Designing a nanobody against a bacterial metallopeptidase family protein

The target is a metallopeptidase family protein from the Terrabacteria group. The site is an acidic helical face with exposed leucines, together with a neighbouring loop and strand. All structures and binding effects described here are computed predictions, not experimental measurements.

Target sequence: MFSPSQITLDDFQELVEEALLTLPDEISSVMDNVAVTVAEHPSAAQRRAVRLKPGQALYGLYQGVPLTRRATNYGMVPPDRITIFMYPMVYNHHTPEAIRRQVRRTVLHEIGHHFGMDEDHLRRLGY

Starting nanobody: QVQLQESGGGLVQAGGSLRLSCAASGNDPNAKSAGWYRQAPGKEREFVAAILSGGRTNYADSVKGRFTISRDNAKNTVYLQMNSLKPEDTAVYYCASNLRFYWGQGTQVTVSS

Modelled complex:
């Protein structure tokens, strides 16, 4: 019998994909060149970059230059990336529904923050 | 960068069938998931169907049992088989890769009564 504590990275990726189906159109439209990936844990460099405290979970991280800050000389640049971290997520959330809900919340926060949306705006989008 | 091109739209009588295709090309054609959305005049774009990276499929309630999404990874092509078409299915159909991150230009489907 499948249980969330035994989830594989492939299973987790499908949960992330299911959560992305529910994103508001406003958020989806700004993600036109943003890749979403999964990883087991944040790297040491990622933990340092956000100054993650011991015991604090990092569920996701946006890496890249926001579209609103790219100059007119924008060239061939790799897509921006959101990484969703599996073990922090599944350690703190124990059902597929809870994981999907937290993934959606995480993506809305990373994208909204990156593109200048405040908490009231995100709340209206269903955060 | 992924580029998407839809084809297979057109005019069909109610009760008929169409098969839409979405060919992907570009630097990273290994899209993990794909989907179809549609937009009727004066309405917001709505979800139709998705095929996830593991092959699981999801459908809007309005199309369950009538539409089937599939994928041919060797051809980097996603299909939407649309059966038992209704006038309410009239819309521009858009394919999307990585669910909603890359979009095609759309293909018109018109279902006459």
């Amino acid at each position: 019998m499948f249980s969330p504590s035994q989830i594989t990275l492939d299973d987790f990726q499908e949960l992330v994909e299911e959560a992305l189906l529910t994103l508001p159109d406003e958020i989806s439209s700004v993600m036109d060149n943003v890749a979403v990936t999964v990883a087991e844990h944040p790297s040491a460099a990622q933990r340092r970059a956000v100054r993650l405290k011991p015991g604090q979970a990092l569920y996701g991280l946006y890496q890249g230059v926001p579209l609103t800050r790219r100059a007119t000389n924008y060239g061939m640049v790799p897509p921006d990336r959101i990484t969703i971290f599996m073990y922090p997520m599944v350690y703190n959330h124990h059902t597929p529904e809870a994981i999907r809900r937290q993934v959606r919340r995480t993506v809305l926060h990373e994208i909204g923050h990156h593109f200048g949306m405040d908490e009231d705006h995100l709340r209206r989008l269903g955060y | 960068q992924v580029q998407l091109q839809e084809s297979g739209g057109g005019l069909v009588q109610a009760g008929g069938s169409l098969r839409l295709s979405c060919a992907a090309s570009g630097n990273d054609p290994n899209a993990k998931s794909a989907g179809w959305y549609r937009q009727a005049p004066g309405k917001e774009r709505e979800f139709v169907a998705a095929i996830l990276s593991g092959g699981r499929t999801n459908y809007a309630d309005s199309v369950k049992g009538r539409f089937t999404i599939s994928r041919d990874n060797a051809k980097n092509t996603v299909y939407l088989q649309m059966n038992s078409l209704k006038p309410e299915d009239t819309a521009v159909y858009y394919c999307a890769s990585n669910l909603r991150f890359y979009w095609g230009q759309g293909t018109q489907v018109t279902v006459s009564s």

Numbering is sequential along each chain, and residues belong to the binder unless labelled as target. At the start, framework F47 and CDR2 residues A50 and N58 gather around target L21, while S53, G54 and R56 meet target E17, E14 and E18, respectively. Each design is made from, and compared with, the best so far, called the parent.

1. R100V replaces a CDR3 arginine that hydrogen-bonds to target S28. With this edit, predicted affinity increases. V100 rests on target A35, and F101 gains a backbone hydrogen bond to target N33. In CDR1, K32 now pairs with target D10 and S33 hydrogen-bonds to target E17. Valine may let CDR3 settle along the target strand. This becomes the parent.

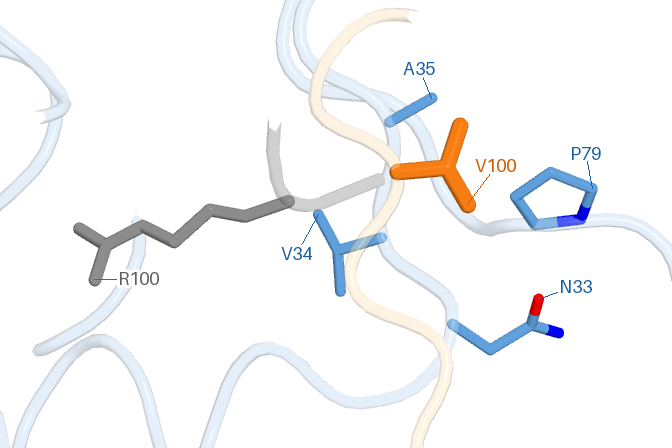
R100V near target N33, V34, A35 and P79, with the old binder laid onto the new pose (old side chain gray, new orange, target blue). The close-ups each come from a single predicted structure, whose polar contacts are dashed; the text goes by what most predictions agree on, which may be fewer bonds.

2. Y102F removes the hydroxyl from a CDR3 tyrosine that grazes target N33. Introducing it is predicted to leave binding about the same. F102 meets target M76 and N98 meets target E17, but the K32 salt bridge goes. The hydroxyl seems dispensable, and the parent stays.

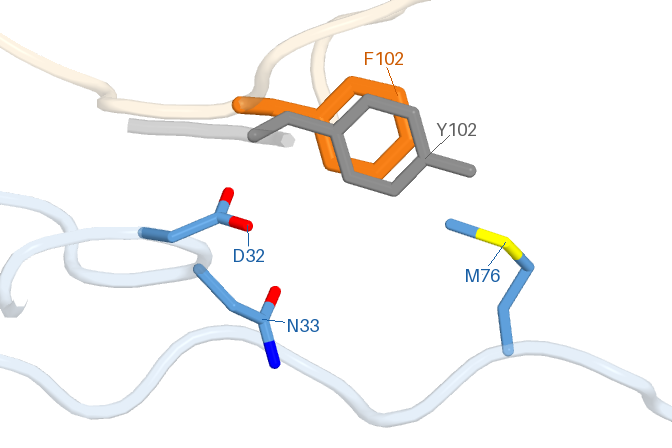
Y102F with target D32, N33 and M76.

3. K32H and S53P change the lysine paired with target D10 and a serine that holds target E17 through both backbone and side chain. The variant's predicted engagement fades sharply, and no reliable pose emerges. Proline lacks both the amide hydrogen and the hydroxyl, a plausible cause, although K32H may contribute.

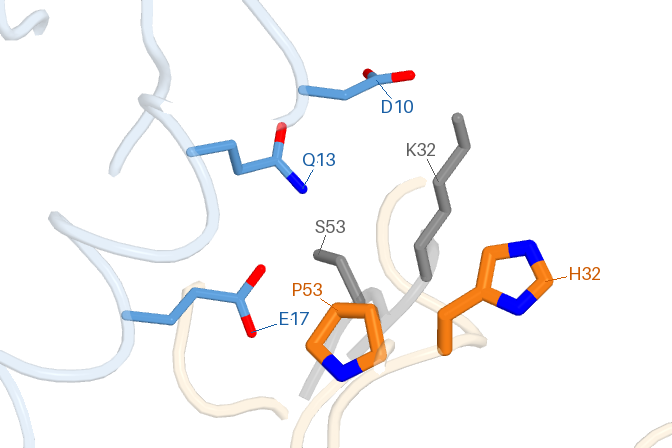
S53P and K32H with target D10, Q13 and E17.

4. K32H, S33N and F101K alter the CDR1 partners of target D10 and E17, plus a phenylalanine that lies on target M31 and pairs its backbone with target N33 and V34. With these edits, predicted affinity falls steeply, and the binder cannot be placed with confidence. A charge in a hydrophobic seat is the obvious suspect, but it is not tested alone.

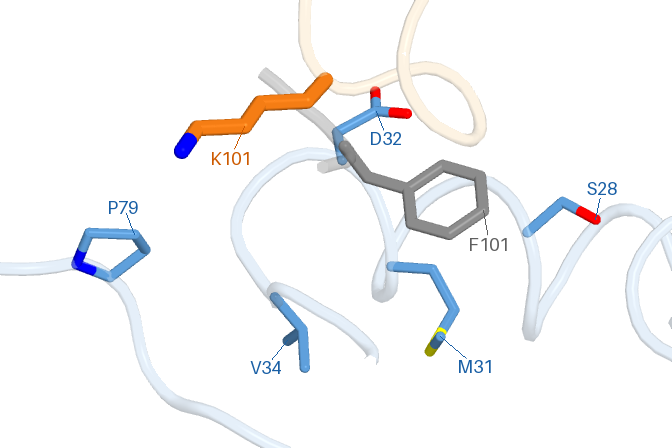
F101K with target S28, M31, D32, V34 and P79.

5. L52P replaces a CDR2 leucine lying across target E14 and E18. Introducing it is expected to lower binding. P52 only brushes target E17 and L21, and salt bridges disappear from K32 to target D10 and from R56 to target E14 and E18. Proline probably both removes packing and distorts the loop.

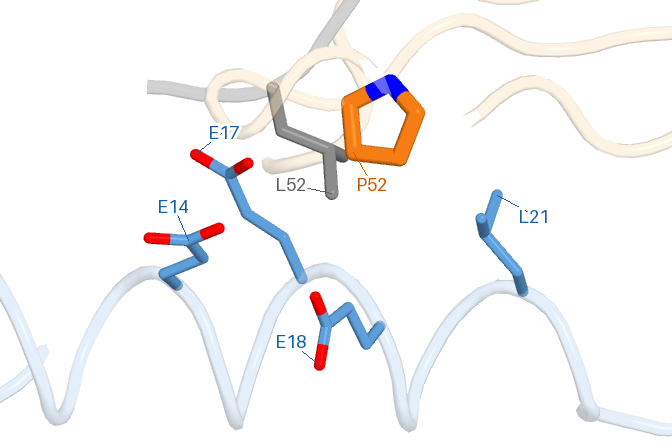
L52P with target E14, E17, E18 and L21.

6. L99I reshapes a CDR3 side chain resting on target E17. The variant's predicted engagement remains steady. I99 touches target E17 and L20 and pairs its backbone with target V36, while K32 loses target D10 and R56 loses target E14. Either aliphatic residue appears to fit, and the parent keeps leucine.

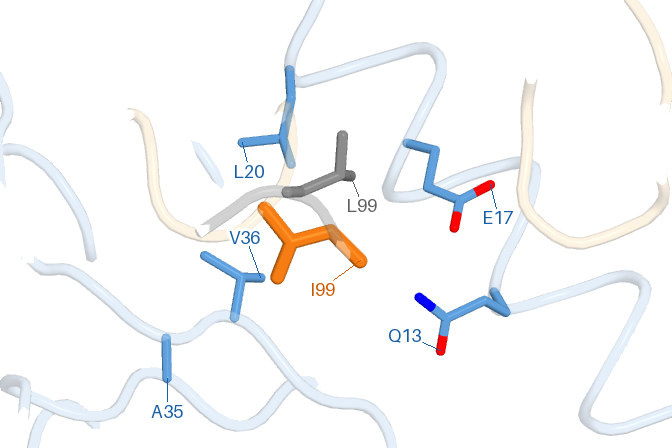
L99I with target Q13, E17, L20, A35 and V36.

7. G54A and L99D change a glycine whose backbone bonds to target E14 and the leucine on target E17. With this pair, predicted affinity decreases. D99 and W103 bond to the backbone of target V36 and S28, respectively, but A54 scarcely reaches target E14, and K32 and S33 lose their bonds. Aspartate may be repelled by target E17, though the alanine could also matter.

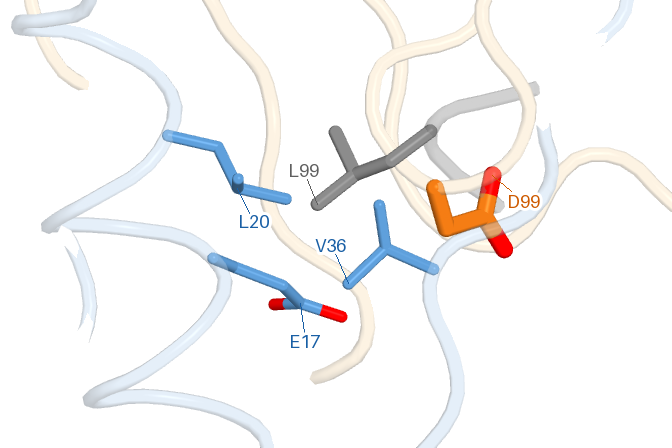
L99D with target E17, L20 and V36.

8. G54P changes only the glycine bonded to target E14. Introducing it is predicted to lower binding greatly, leaving no dependable pose. Proline cannot donate a backbone hydrogen bond, and its ring may not suit this turn.

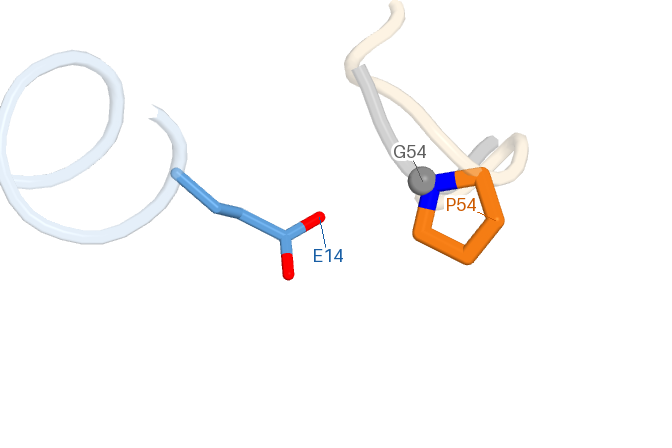
G54P beside target E14, with the variant laid onto the earlier design's pose.

9. R56Y, L99Y and Y102I replace the arginine bridging target E14 and E18, the leucine on target E17 and the tyrosine near target N33. The variant's modelled engagement fades. Y99 keeps target E17 and pairs with the target V36 backbone, but Y56 and I102 make only glancing contacts, and K32 loses target D10. Removing a positive charge from beside the acidic helix is a likely cost.

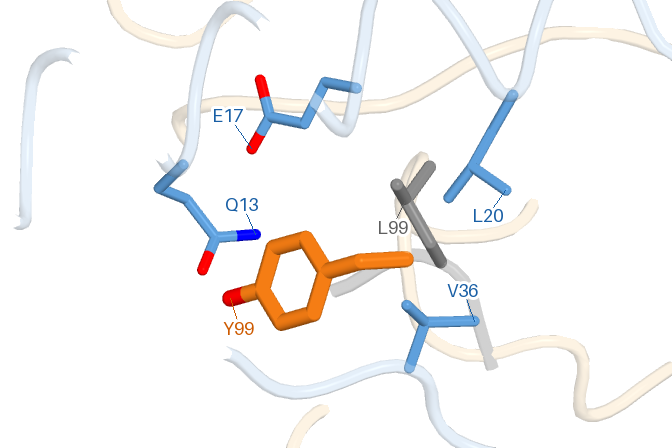
L99Y with target Q13, E17, L20 and V36.

10. G54R and N58I replace the glycine at target E14 and an asparagine against target L21. With both, predicted affinity increases. R54 lies along target D10 and forms salt bridges with target D11 and E14, while I58 skims target E18 and L21. L52 gains target E17, although K32 loses target D10, R56 loses target E14 and W103 loses target D32. The new charge pairing probably outweighs these losses, but neither edit is isolated. Both carry forward.

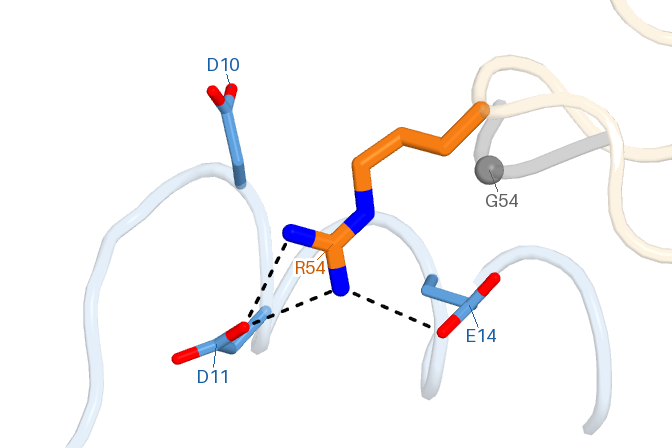
G54R with target D10, D11 and E14.

11. R54F puts an aromatic ring in place of the arginine spanning target D10, D11 and E14. Introducing it is expected to lower binding. F54 still touches target D10, but the salt bridges are gone, suggesting that bulk cannot substitute for charge here.

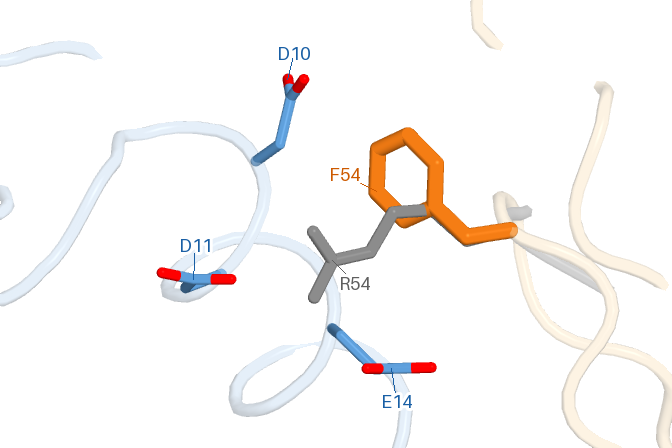
R54F with target D10, D11 and E14.

12. A50W enlarges the alanine on target L21, and R54K swaps that same arginine for lysine. The variant's predicted engagement weakens. W50 stays on target L21, while K54 keeps a salt bridge only to target D11. K32 regains target D10, and framework E44 reaches target D25 and S29. Lysine may span the acids less well than arginine, or tryptophan may crowd the interface.

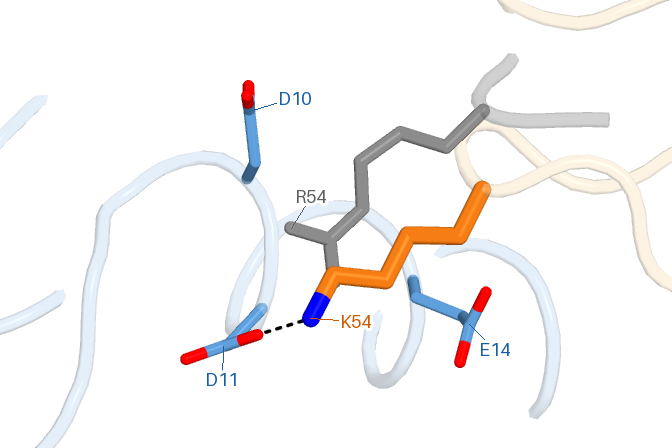
R54K with target D10, D11 and E14.

13. N98D and V100I change a CDR3 asparagine just within reach of target L20 and L21 and the valine on target A35. With these edits, predicted affinity decreases. D98 has no stable contact, and I100 moves to target L20 and M31. R56 regains target E14, but S33 loses its bond to target E17. Either the added negative charge or a reseated loop could be responsible.

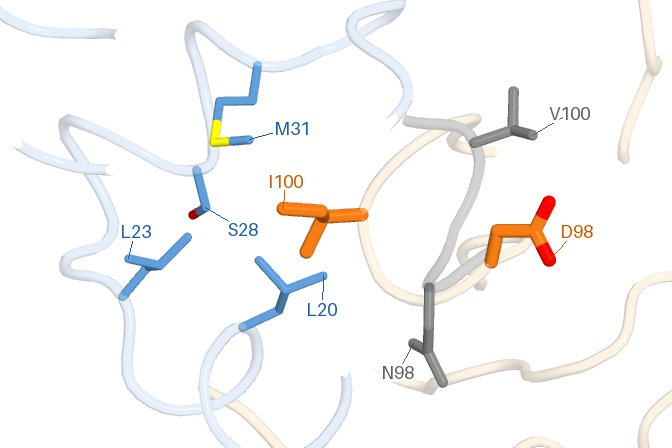
V100I and N98D near target L20, L23, S28 and M31, with the old binder laid onto the new pose.

14. A31G trims a CDR1 residue with no lasting target contact, and R56K replaces the arginine paired with target E18. Introducing them is predicted to raise binding. G31 remains out of contact, K56 keeps the salt bridge, and L52 loses target E14, so the contacts do not explain the gain. This becomes the parent.

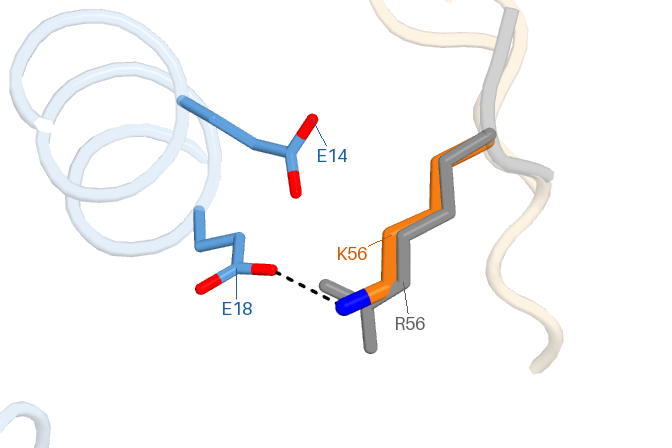
R56K with target E14 and E18.

15. S33Q, V100Y and Y102L replace the serine bonded to target E17, the valine on target A35 and a tyrosine now bonded to target N33. The variant's predicted engagement intensifies. Q33 lies against target E17, Y100 covers target A35, and L102 has no steady partner. Framework Y37 bonds to the target L21 backbone, and L52 and K56 settle against target E14, while F101 loses target L20 and its backbone bonds to target N33 and V34. A better fit along the helix may explain the gain. All three edits carry forward.

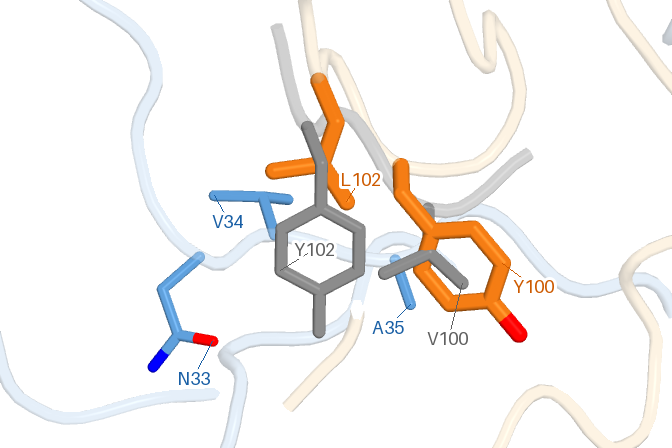
V100Y and Y102L with target N33, V34 and A35.

16. K56I and L99Q replace the lysine contacting target E14 and E18 and the leucine that rests on target E17 and now pairs with the target V36 backbone. With this pair, predicted affinity drops sharply, and no trustworthy pose remains. Giving up a salt bridge and a nonpolar side chain together probably weakens the hold of both CDR2 and CDR3.

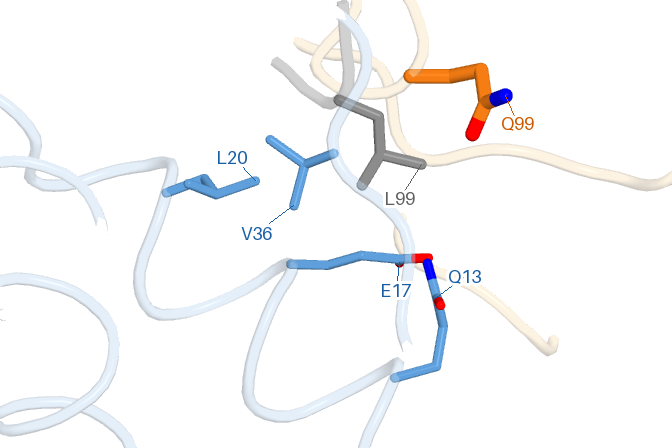
L99Q near target Q13, E17, L20 and V36, with the variant laid onto the earlier design's pose.

17. Q33V, A50S and S53D alter the glutamine and serine holding target E17 and the alanine on target L21. Introducing them is expected to lower binding greatly. The pose shifts: V33 disengages, S50 stays on target L21, and D53 keeps only its backbone bond to target E17. Y37, K56 and W103 lose target L21, E14 and S28, respectively. Repulsion between D53 and target E17 is plausible, though not isolated.

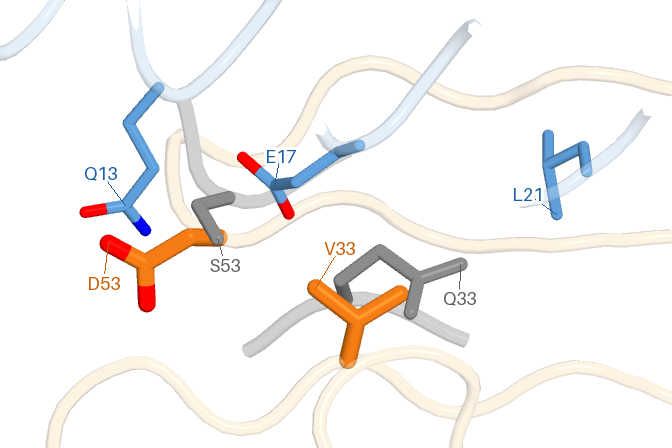
S53D and Q33V with target Q13, E17 and L21.

18. L52T and K56Q change the leucine across target E14, E17 and E18 and the lysine paired with target E18. The variant's predicted engagement fades. T52 hydrogen-bonds to target E14 and R54 leans on it, but Q56 hardly reaches the helix. The new bond apparently cannot replace the broader packing and the salt bridge.

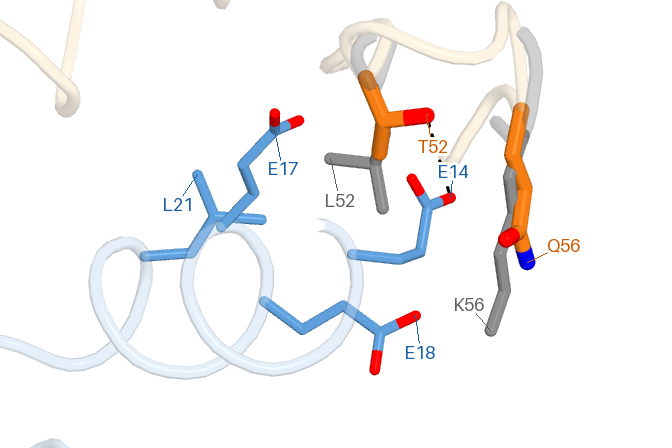
L52T and K56Q with target E14, E17, E18 and L21.

The best overall is design 15, carrying A31G, S33Q, G54R, R56K, N58I, R100Y and Y102L relative to the start. It is predicted to bind far better than the starting nanobody, with a confidently modelled interface.

Final nanobody: QVQLQESGGGLVQAGGSLRLSCAASGNDPNGKQAGWYRQAPGKEREFVAAILSRGKTIYADSVKGRFTISRDNAKNTVYLQMNSLKPEDTAVYYCASNLYFLWGQGTQVTVSS

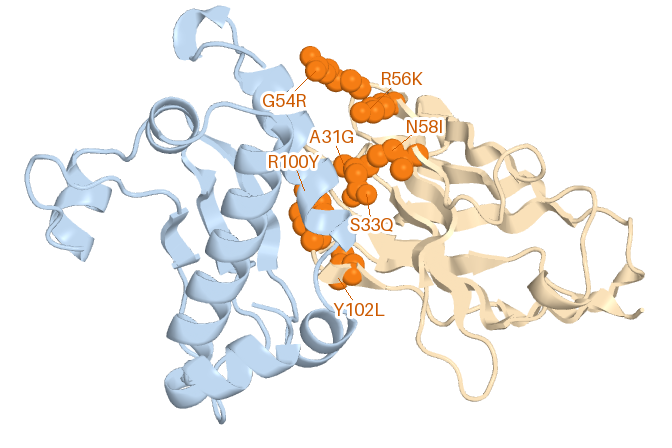
The final complex, with the target pale blue, the binder pale orange and side chains that differ from the start as orange spheres.

Against this target, the predictions favor a positively charged CDR2 facing the acidic helix: arginine at 54 for target D11 and E14, and lysine or arginine at 56 for target E18. Beside these, they favor leucine at 52 across the target's glutamate side chains and serine at 53 hydrogen-bonding to target E17, with Q33 alongside. Y37, F47 and a small residue at 50 surround target L21.

In CDR3, they favor leucine or isoleucine at 99, valine or tyrosine at 100 against target A35, and phenylalanine at 101 among target L23, M31, V34 and V36. Position 102 and the K32 salt bridge seem less important. They argue against proline at 52 to 54, removing the charge at 54 or 56, adding acids at 53, 98 or 99, and strongly polar side chains at 99 or 101, although much of this evidence comes from combined edits.